# Tuning a minibinder against the ParE toxin

The target is ParE, the toxin of the type II toxin-antitoxin system parDE from an uncultured archaeon, or possibly one domain of that protein. Its binding site spans an N-terminal strand, neighbouring helices and strands nearer the C-terminus, mixing charged and hydrophobic side chains.

Target sequence: MVNFEVLIDEDAQKFLDNLPEKNQENVRSKLMLLEEDPFPGPGGNKELLNPKQKKLYRLHISRNYTAFYHIFSEEKTVRILWLGHIGQAHNLYGRFKN

Starting binder, 79 residues: QSLSEYAEEFGVVQYRPPRQKGGFYIIKIEFENGGSPLYVFARDKKTAKRKAKIVIEKFRELYKEYLEEEEEEEEEEEE

A model of the two together, with the target as the first chain:
């Protein structure tokens, strides 16, 4: 049984570290689910944002947070590139499309 | 950028002792050539260490393959 390893990038880790501990636990619990299945499915909380270049995925967490991540299928890893509040107005999509 | 390209650019040096926060153990993985650190986490210390070792071995194997390719391409004398 092969699962994915979830790796958190520095920016996402900094965001987590600044949350109340209860919220940190909730977010990490949701990120752990990506270990079993990081791909979009019927539930709708995971979405592929850019199919043309390096694929970028989005996970909505508990109506409060959004994570952007990459999937490395050959290496069985997921990198969480960014984590933040859903309502933050940033041009972050372009920043991670490389 | 694949993980192999990341490993080639930065190399892997070490991982730090686990820290505990929010009901999880968190381990920082640092890279030799200035790459941004990566983090693994688990609900217990033993699992977090296992995850860190797995990840480190993946990066070390990718970097080892990179070094072997560099040696094969170079025709320099090393004594």
């Amino acid at each position: 049984m092969v699962n994915f390893e979830v790796l958190i990038d520095e920016d996402a880790q900094k965001f987590l570290d600044n949350l109340p501990e209860k919220n940190q636990e909730n977010v990490r619990s949701k990120l752990m689910l990506l270990e079993e299945d990081p791909f979009p499915g019927p539930g709708g909380n995971k979405e592929l944002l850019n199919p043309k270049q390096k694929k970028l995925y989005r996970l909505h967490i508990s109506r409060n947070y959004t994570a952007f991540y990459h999937i490395f299928s050959e290496e069985k890893t997921v990198r969480i590139l960014w984590l933040g509040h859903i309502g933050q107005a940033h041009n972050l999509y372009g920043r991670f499309k490389n | 950028q694949s993980l192999s390209e990341y490993a080639e650019e930065f190399g892997v040096v070490q991982y730090r002792p686990p820290r505990q926060k929010g009901g999880f153990y968190i381990i920082k993985i640092e890279f030799e050539n200035g790459g941004s650190p990566l983090y693994v986490f688990a609900r217990d210390k033993k699992t977090a260490k296992r995850k860190a070792k797995i990840v480190i071995e993946k990066f070390r194997e990718l970097y080892k393959e990179y070094l072997e390719e560099e040696e094969e391409e170079e025709e320099e004398e090393e004594e």

Every structure and binding outcome here comes from a prediction model, and none has been measured. Each trial makes substitutions in the template, the best binder so far, and is judged against it.

## The binder's sheet and its surroundings

Is predicted binding weaker or stronger with Y39W, F41L and K51R? Neither, so the template stays. Like the tyrosine, binder Trp39 pairs its backbone with target Ile8 and hydrogen-bonds to Glu10. The smaller Leu41 loses target Val6 but still covers Ile8, Arg28 and Met32, while Arg51 keeps the salt bridge to target Glu35. Each substitution preserves its position's basic chemistry, which may explain the tolerance.

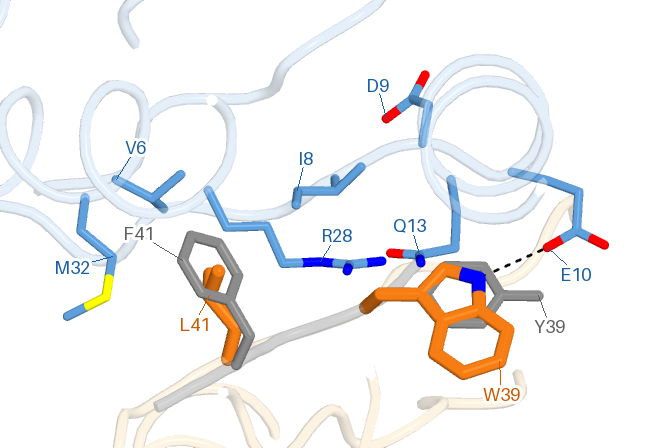
Y39W and F41L near target Ile8, Glu10, Arg28 and Met32, with old side chains gray, new ones orange and target residues blue. Each close-up shows one of several predicted models, with close polar atoms joined by dashes; a bond that most other predictions lack is treated as absent in the text.

Should we expect tighter or looser binding after I29L and R50E? Tighter, and both are carried forward. Binder position 29 lies in strand 3 and position 50 in helix 2. Neither makes a lasting contact with the target before or after, so contacts do not explain the gain. An effect on the binder's own fold or charge is possible.

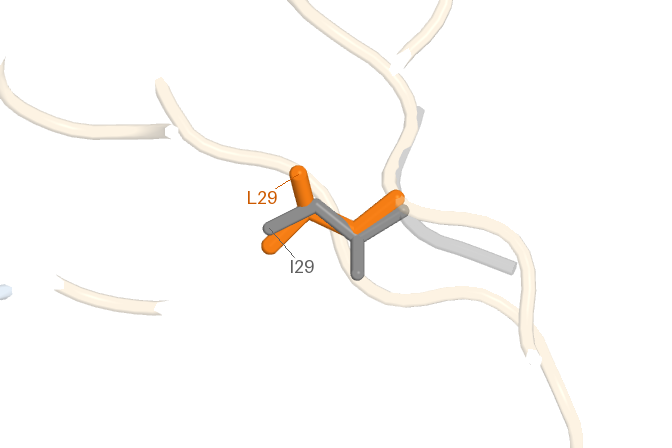
I29L, with no target residue close enough to be drawn.

Do L38M, K58Y and L62T affect how the binder binds the target? They seem to: predicted binding weakens sharply. In strand 4, binder Met38 trades target Asp9 for Leu7 and Arg79. In helix 2, Tyr58 rests against target Glu75 and Lys76 without the lysine's hydrogen bond to the Glu75 backbone, and position 62 still only grazes Glu75. The binder's N-terminal region also loses contacts with target Glu75 and Arg79, so the damage may be spread out.

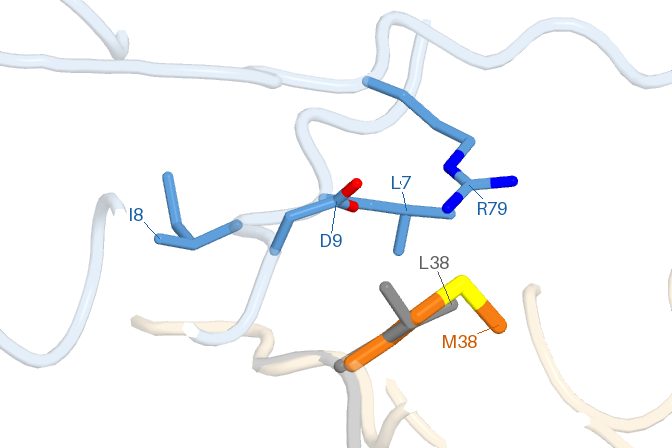
L38M beside target Leu7, Asp9 and Arg79.

Do S2G, Y6F and I26L cost us anything in predicted binding? Yes, binding is lost, and the template stays. Binder Gly2 gives up a faint contact with target Phe72, and Phe6 in helix 1 no longer lies against target Arg79. Leu26 meets target Arg28 as the isoleucine does. Losing the tyrosine hydroxyl and adding a flexible glycine could loosen the binder's N-terminus, though neither is tested alone.

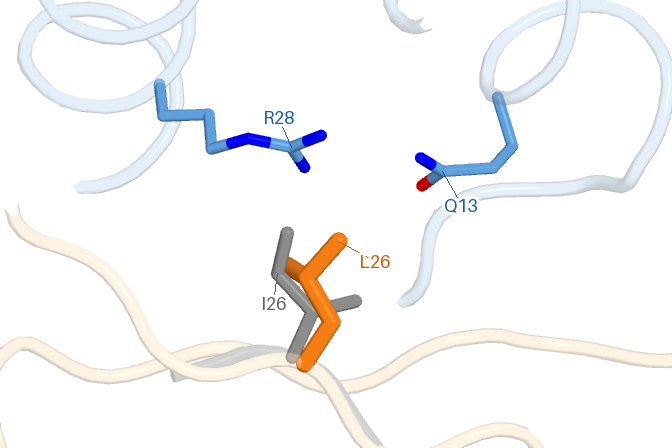
I26L near target Gln13 and Arg28.

## Helix 2 and the strands beside it

Is the binder predicted to be weaker or stronger with I54T and K58I? Neither, and they are set aside. Both sit in helix 2, where binder Thr54 keeps the contact with target Glu5. Ile58 leans on target Glu75, giving up the lysine's hydrogen bond and its contact with Thr77. That bond therefore looks dispensable, at least in this combination.

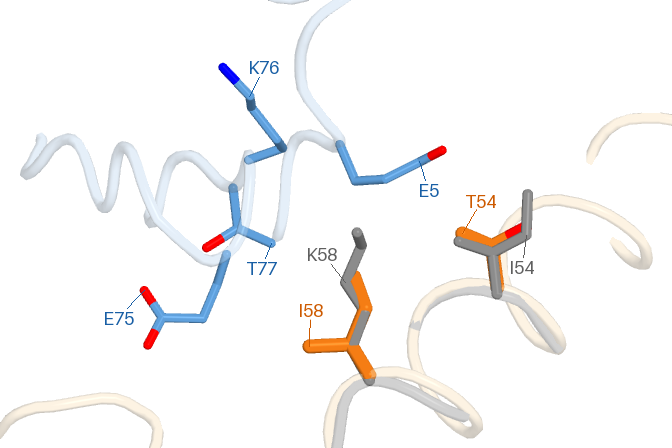
K58I and I54T near target Glu5, Glu75, Lys76 and Thr77.

Is modelled binding tighter or looser after Y39L and I54M? Much looser. Binder Leu39 keeps the backbone pairing with target Ile8 but has no polar group to offer Glu10, and Met54 only brushes target Glu5. Since tryptophan is tolerated at 39, a broad aromatic ring may suit this strand edge better than leucine, although Met54 could share the blame.

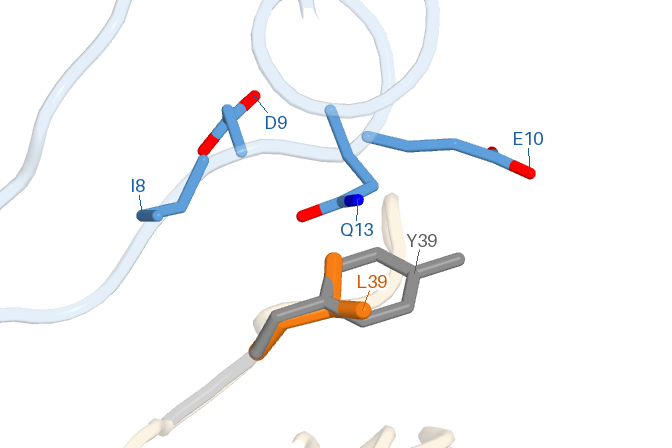
Y39L beside target Ile8, Glu10 and Gln13.

Do I26M and K58A make a difference to binding? They appear to: it weakens greatly in the prediction. Binder Met26, in strand 3, reaches target Gln13 as well as Arg28, while the short Ala58 loses touch with the target. Binder Phe41 also slips off target Leu31. Given that isoleucine is tolerated at 58, missing bulk is a likelier problem there than missing charge.

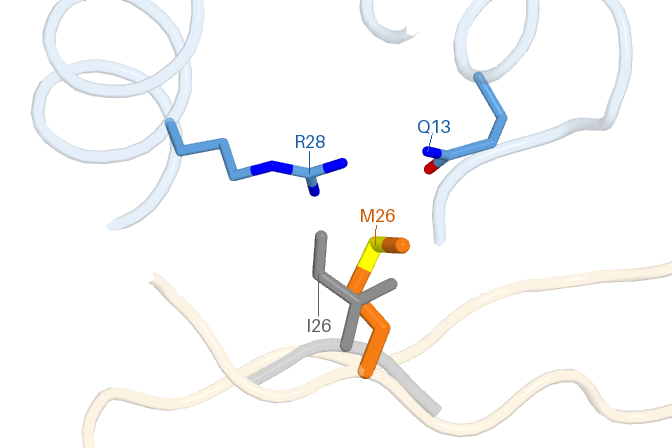
I26M near target Gln13 and Arg28.

Is there a predicted cost to I26M, S36Q and R43Q? Yes, a large one. This time binder Met26 meets target Gln13 and leaves Arg28. In the loops flanking strand 4, Gln36 grazes target Asp9 and Arg79 instead of Glu10, and Gln43 drops the arginine's hydrogen bond to target Ser29. Met26 appears in both this setback and the previous one, which makes it suspect without isolating it.

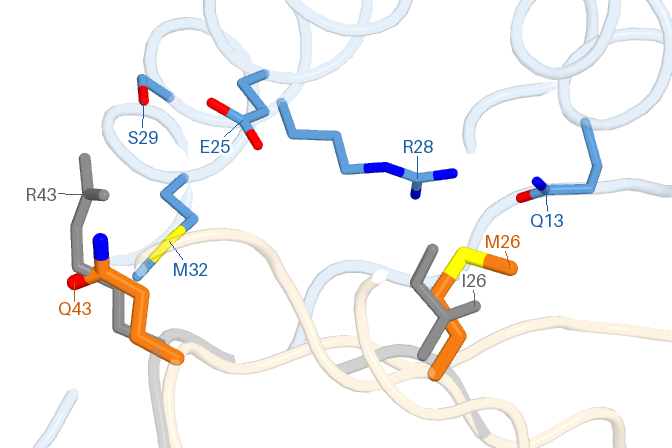
I26M and R43Q near target Gln13, Glu25, Arg28 and Ser29.

## Along the target's N-terminal strand

Weaker or stronger in the model: the binder with Y15P and L38F? Stronger, and both join the template. Binder Phe38 keeps the leucine's contact with target Asp9 and adds Leu7 and Arg79, plausibly because a flat ring covers more of this surface. Binder Tyr6 gains a hydrogen bond to target Arg79, and the backbones of Leu3 and Ser4 bond to target Glu75. Position 15, in strand 1, stays off the target, but the proline could help indirectly.

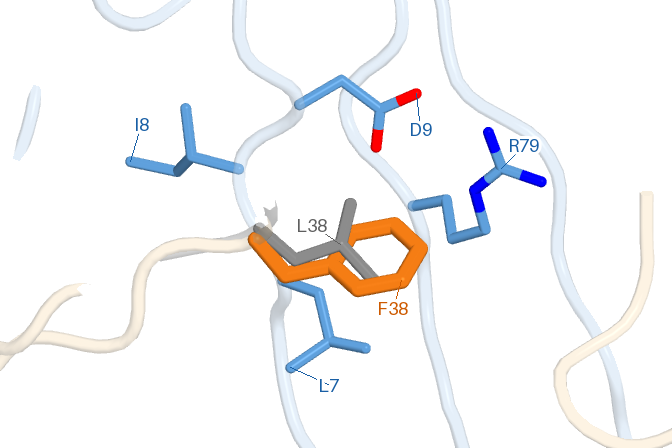
L38F beside target Leu7, Asp9 and Arg79.

Is binding predicted to be tighter or looser after K51G, I54V and L62R? Looser, so the template stands. All three lie in helix 2. Binder Val54 still meets target Glu5 and Arg62 has no lasting partner, while Gly51 forfeits the salt bridge to target Glu35. Glycine also tends to destabilize helices, making it the likeliest cause.

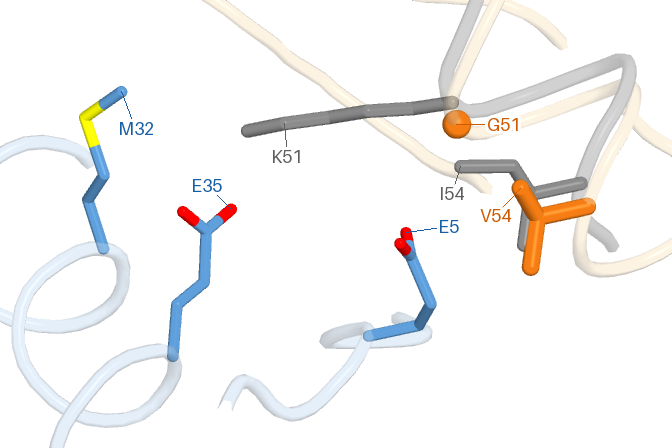
K51G and I54V near target Glu5, Met32 and Glu35.

Do Q1E, F41M and K51P alter how the binder holds the target? It seems so: computed binding falls steeply. Binder Glu1 loses a backbone hydrogen bond to target Arg79, and Met41 loses target Val6. Pro51 removes the salt bridge to target Glu35 and may distort helix 2. The tolerated Leu41 also misses Val6, so suspicion falls more on the proline or the new N-terminal charge.

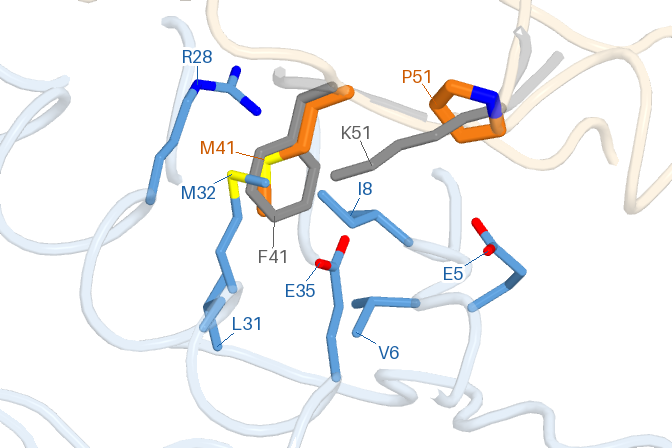
F41M and K51P near target Val6, Ile8, Met32 and Glu35.

Do S2L, P37R and R43N cost anything in expected binding? Yes, binding suffers. Binder Leu2 touches target Phe72 just as the serine does. Arg37 only skims target Ile8, Asp9 and Glu10, whereas the proline sits against Glu10. The short, neutral Asn43 loses the salt bridge to target Glu25. Both of these loop changes could contribute, and simply placing an arginine near acidic residues yields no salt bridge.

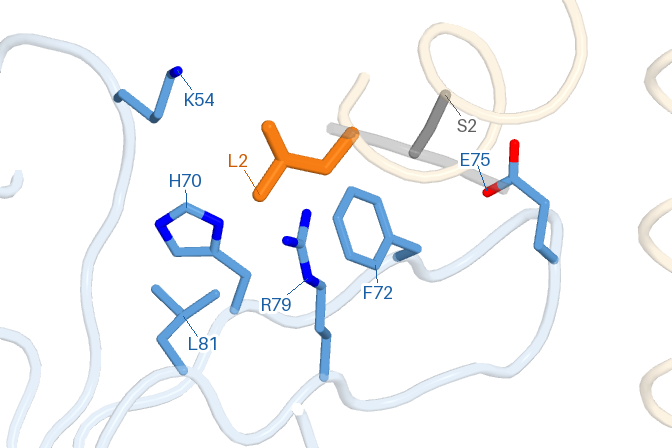
S2L near target His70, Phe72 and Glu75.

## The target's helical face and the binder's N-terminus

Is predicted binding weaker or stronger with F10R, I26V and I54T? Stronger, and all three enter the template. Binder loop position 10 stays clear of the target, Thr54 keeps target Glu5, and Val26 only grazes target Gln13 and Arg28. Elsewhere, binder Gln1 settles against target Lys54 and His70 and hydrogen-bonds to the Ile71 backbone. The substituted residues add no firm contact, so the benefit may be indirect.

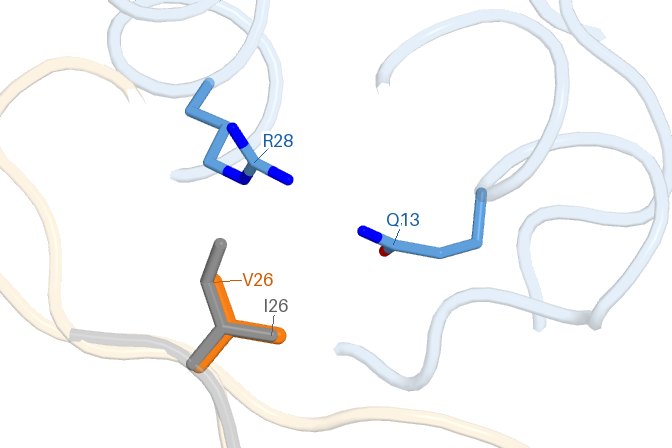
I26V near target Gln13 and Arg28.

Should binding be tighter or looser after G22A and F59M? Far looser, by the prediction. Binder Ala22, in a loop, presses on target Glu21 and Gln24, which glycine only brushes. Met59 in helix 2 loses the phenylalanine's contact with target Leu7, and binder Gln1 leaves its new partners. Lost hydrophobic cover or a strained loop could each outweigh the alanine's added contact.

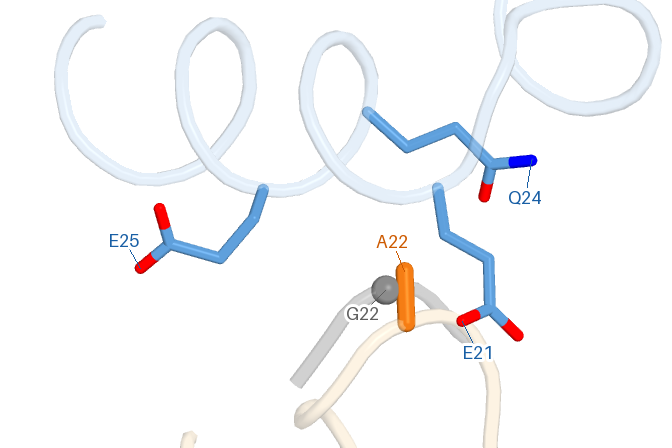
G22A beside target Glu21, Gln24 and Glu25.

Do Q1K, F24A and P37V affect binding to the target? They seem to: modelled binding weakens a great deal. Binder Phe24 in strand 3 spans target Glu25, Arg28 and Met32, whereas alanine scarcely reaches Arg28. Lys1 exchanges the glutamine's contacts for a backbone hydrogen bond to target Arg79, and Val37 keeps target Glu10. Removing the ring probably uncovers part of the helical face, and binder Phe41 also loses target Val6 and Leu31.

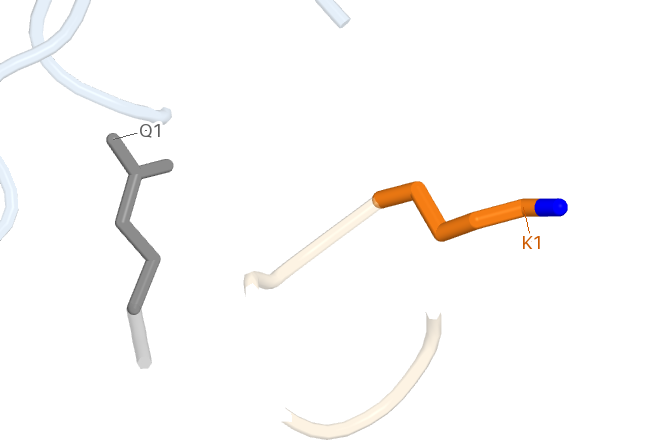
Q1K, with the old binder laid onto the new pose and no target residue close enough to be drawn.

Do G22A and F24Y cost us any predicted binding? Yes, binding is lost. Binder Tyr24 keeps the ring's contacts and adds a hydrogen bond to the backbone of target Ser29. Ala22 again presses on target Glu21 and Gln24, and binder Gln1 again loses contacts. Both trials containing Ala22 fare worse, hinting that this loop needs glycine's flexibility or small size.

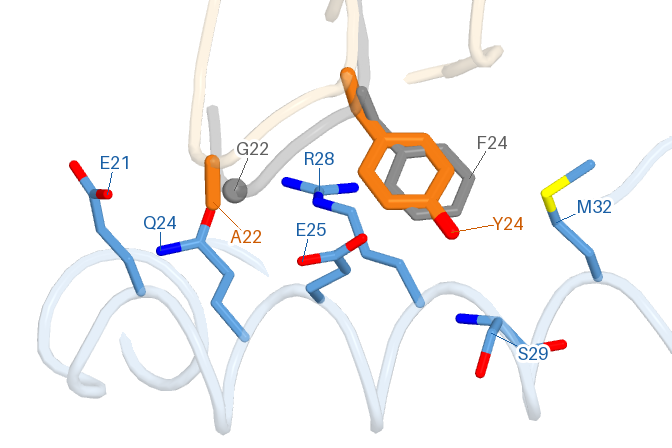
F24Y and G22A near target Glu21, Gln24, Ser29 and Met32.

Weaker or stronger, as computed: the binder with F41K and R43L? Much weaker. Binder Lys41 still reaches target Ile8, Arg28, Leu31 and Met32, but it puts a positive charge on a largely hydrophobic patch beside an arginine. Leu43 loses both the salt bridge to target Glu25 and the hydrogen bond to Ser29. Each side chain seems mismatched to its surroundings.

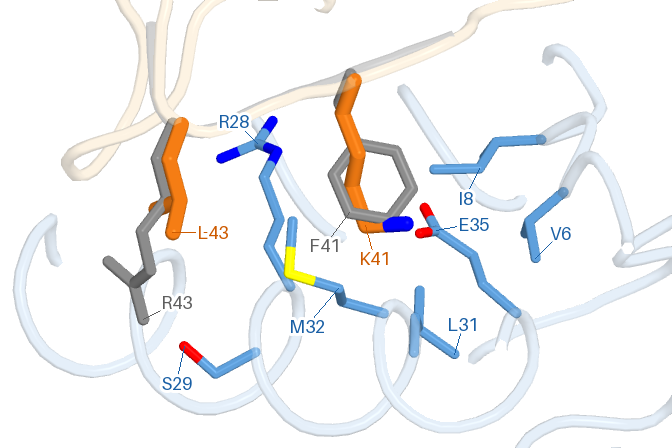
F41K and R43L near target Ile8, Arg28, Ser29, Leu31 and Met32.

Is modelled binding tighter or looser after Y6F and F38L? Looser. Binder Phe6 still lies against target Arg79 but lacks the hydroxyl, while Leu38 touches target Asp9 in place of Leu7. Binder Gln1 loses contacts here too. The result fits the earlier hints in favor of Tyr6 and Phe38, without separating them.

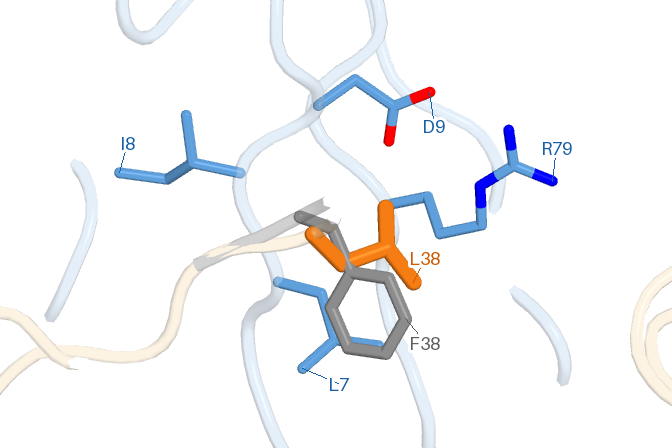
F38L beside target Leu7, Asp9 and Arg79.

Do Q1K, V26R and K58R change how the binder binds? Apparently so: predicted binding weakens markedly. Binder Lys1 has no lasting contact, perhaps because the nearby target Lys54 repels it. Arg26 gains a salt bridge to target Asp17, though it brings a positive charge into the neighbourhood of Arg28. Arg58 keeps the hydrogen bond to the target Glu75 backbone but loses the one to Thr77. The new salt bridge does not rescue this combination.

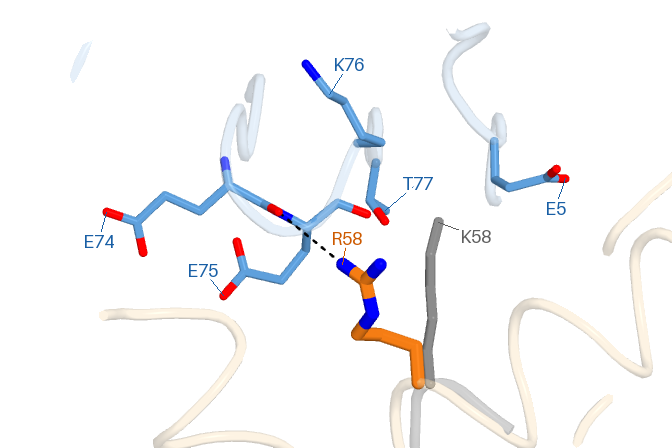
K58R near target Glu75, Lys76 and Thr77.

## What this target wants from a binder

The best design carries F10R, Y15P, I26V, I29L, L38F, R50E and I54T. It is predicted to bind far better than the starting binder, with a confidently modelled interface.

Final sequence: QSLSEYAEERGVVQPRPPRQKGGFYVIKLEFENGGSPFYVFARDKKTAKEKAKTVIEKFRELYKEYLEEEEEEEEEEEE

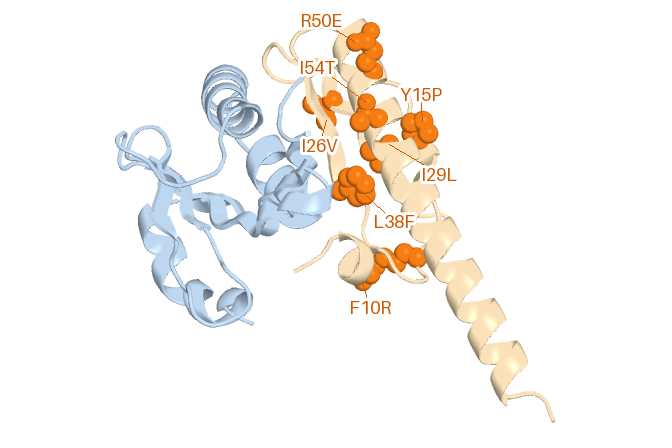
The whole final complex, with the target pale blue, the binder pale orange and side chains that differ from the start as orange spheres.

Substitutions are always tested in groups, so preferences at single positions are inferences. The predictions favor a binder strand that pairs with target Ile8 through an aromatic residue at 39, either tyrosine or tryptophan. Around it they favor hydrophobic cover: binder Phe38 and Phe59 on target Leu7, and Phe24 and Phe41 over target Arg28 and Met32. Leucine appears tolerable at 41.

At the rim, the predictions favor binder Arg43 for target Glu25 and Ser29, and lysine or arginine at 51 for target Glu35. Binder Lys58 serves the target Glu75 backbone, though isoleucine can stand in, and isoleucine or threonine at 54 suits target Glu5. At the binder's N-terminus, they favor Gln1 near target His70 and Phe72, and Tyr6 against target Arg79.

The predictions also favor keeping binder Gly22 and Pro37, with valine or isoleucine at 26. They argue against a charged side chain at binder positions 1 or 41, glycine or proline at 51, alanine at 24 or 58, and a long side chain at 26. Positions away from the target also deserve attention, since every predicted gain includes a substitution at one.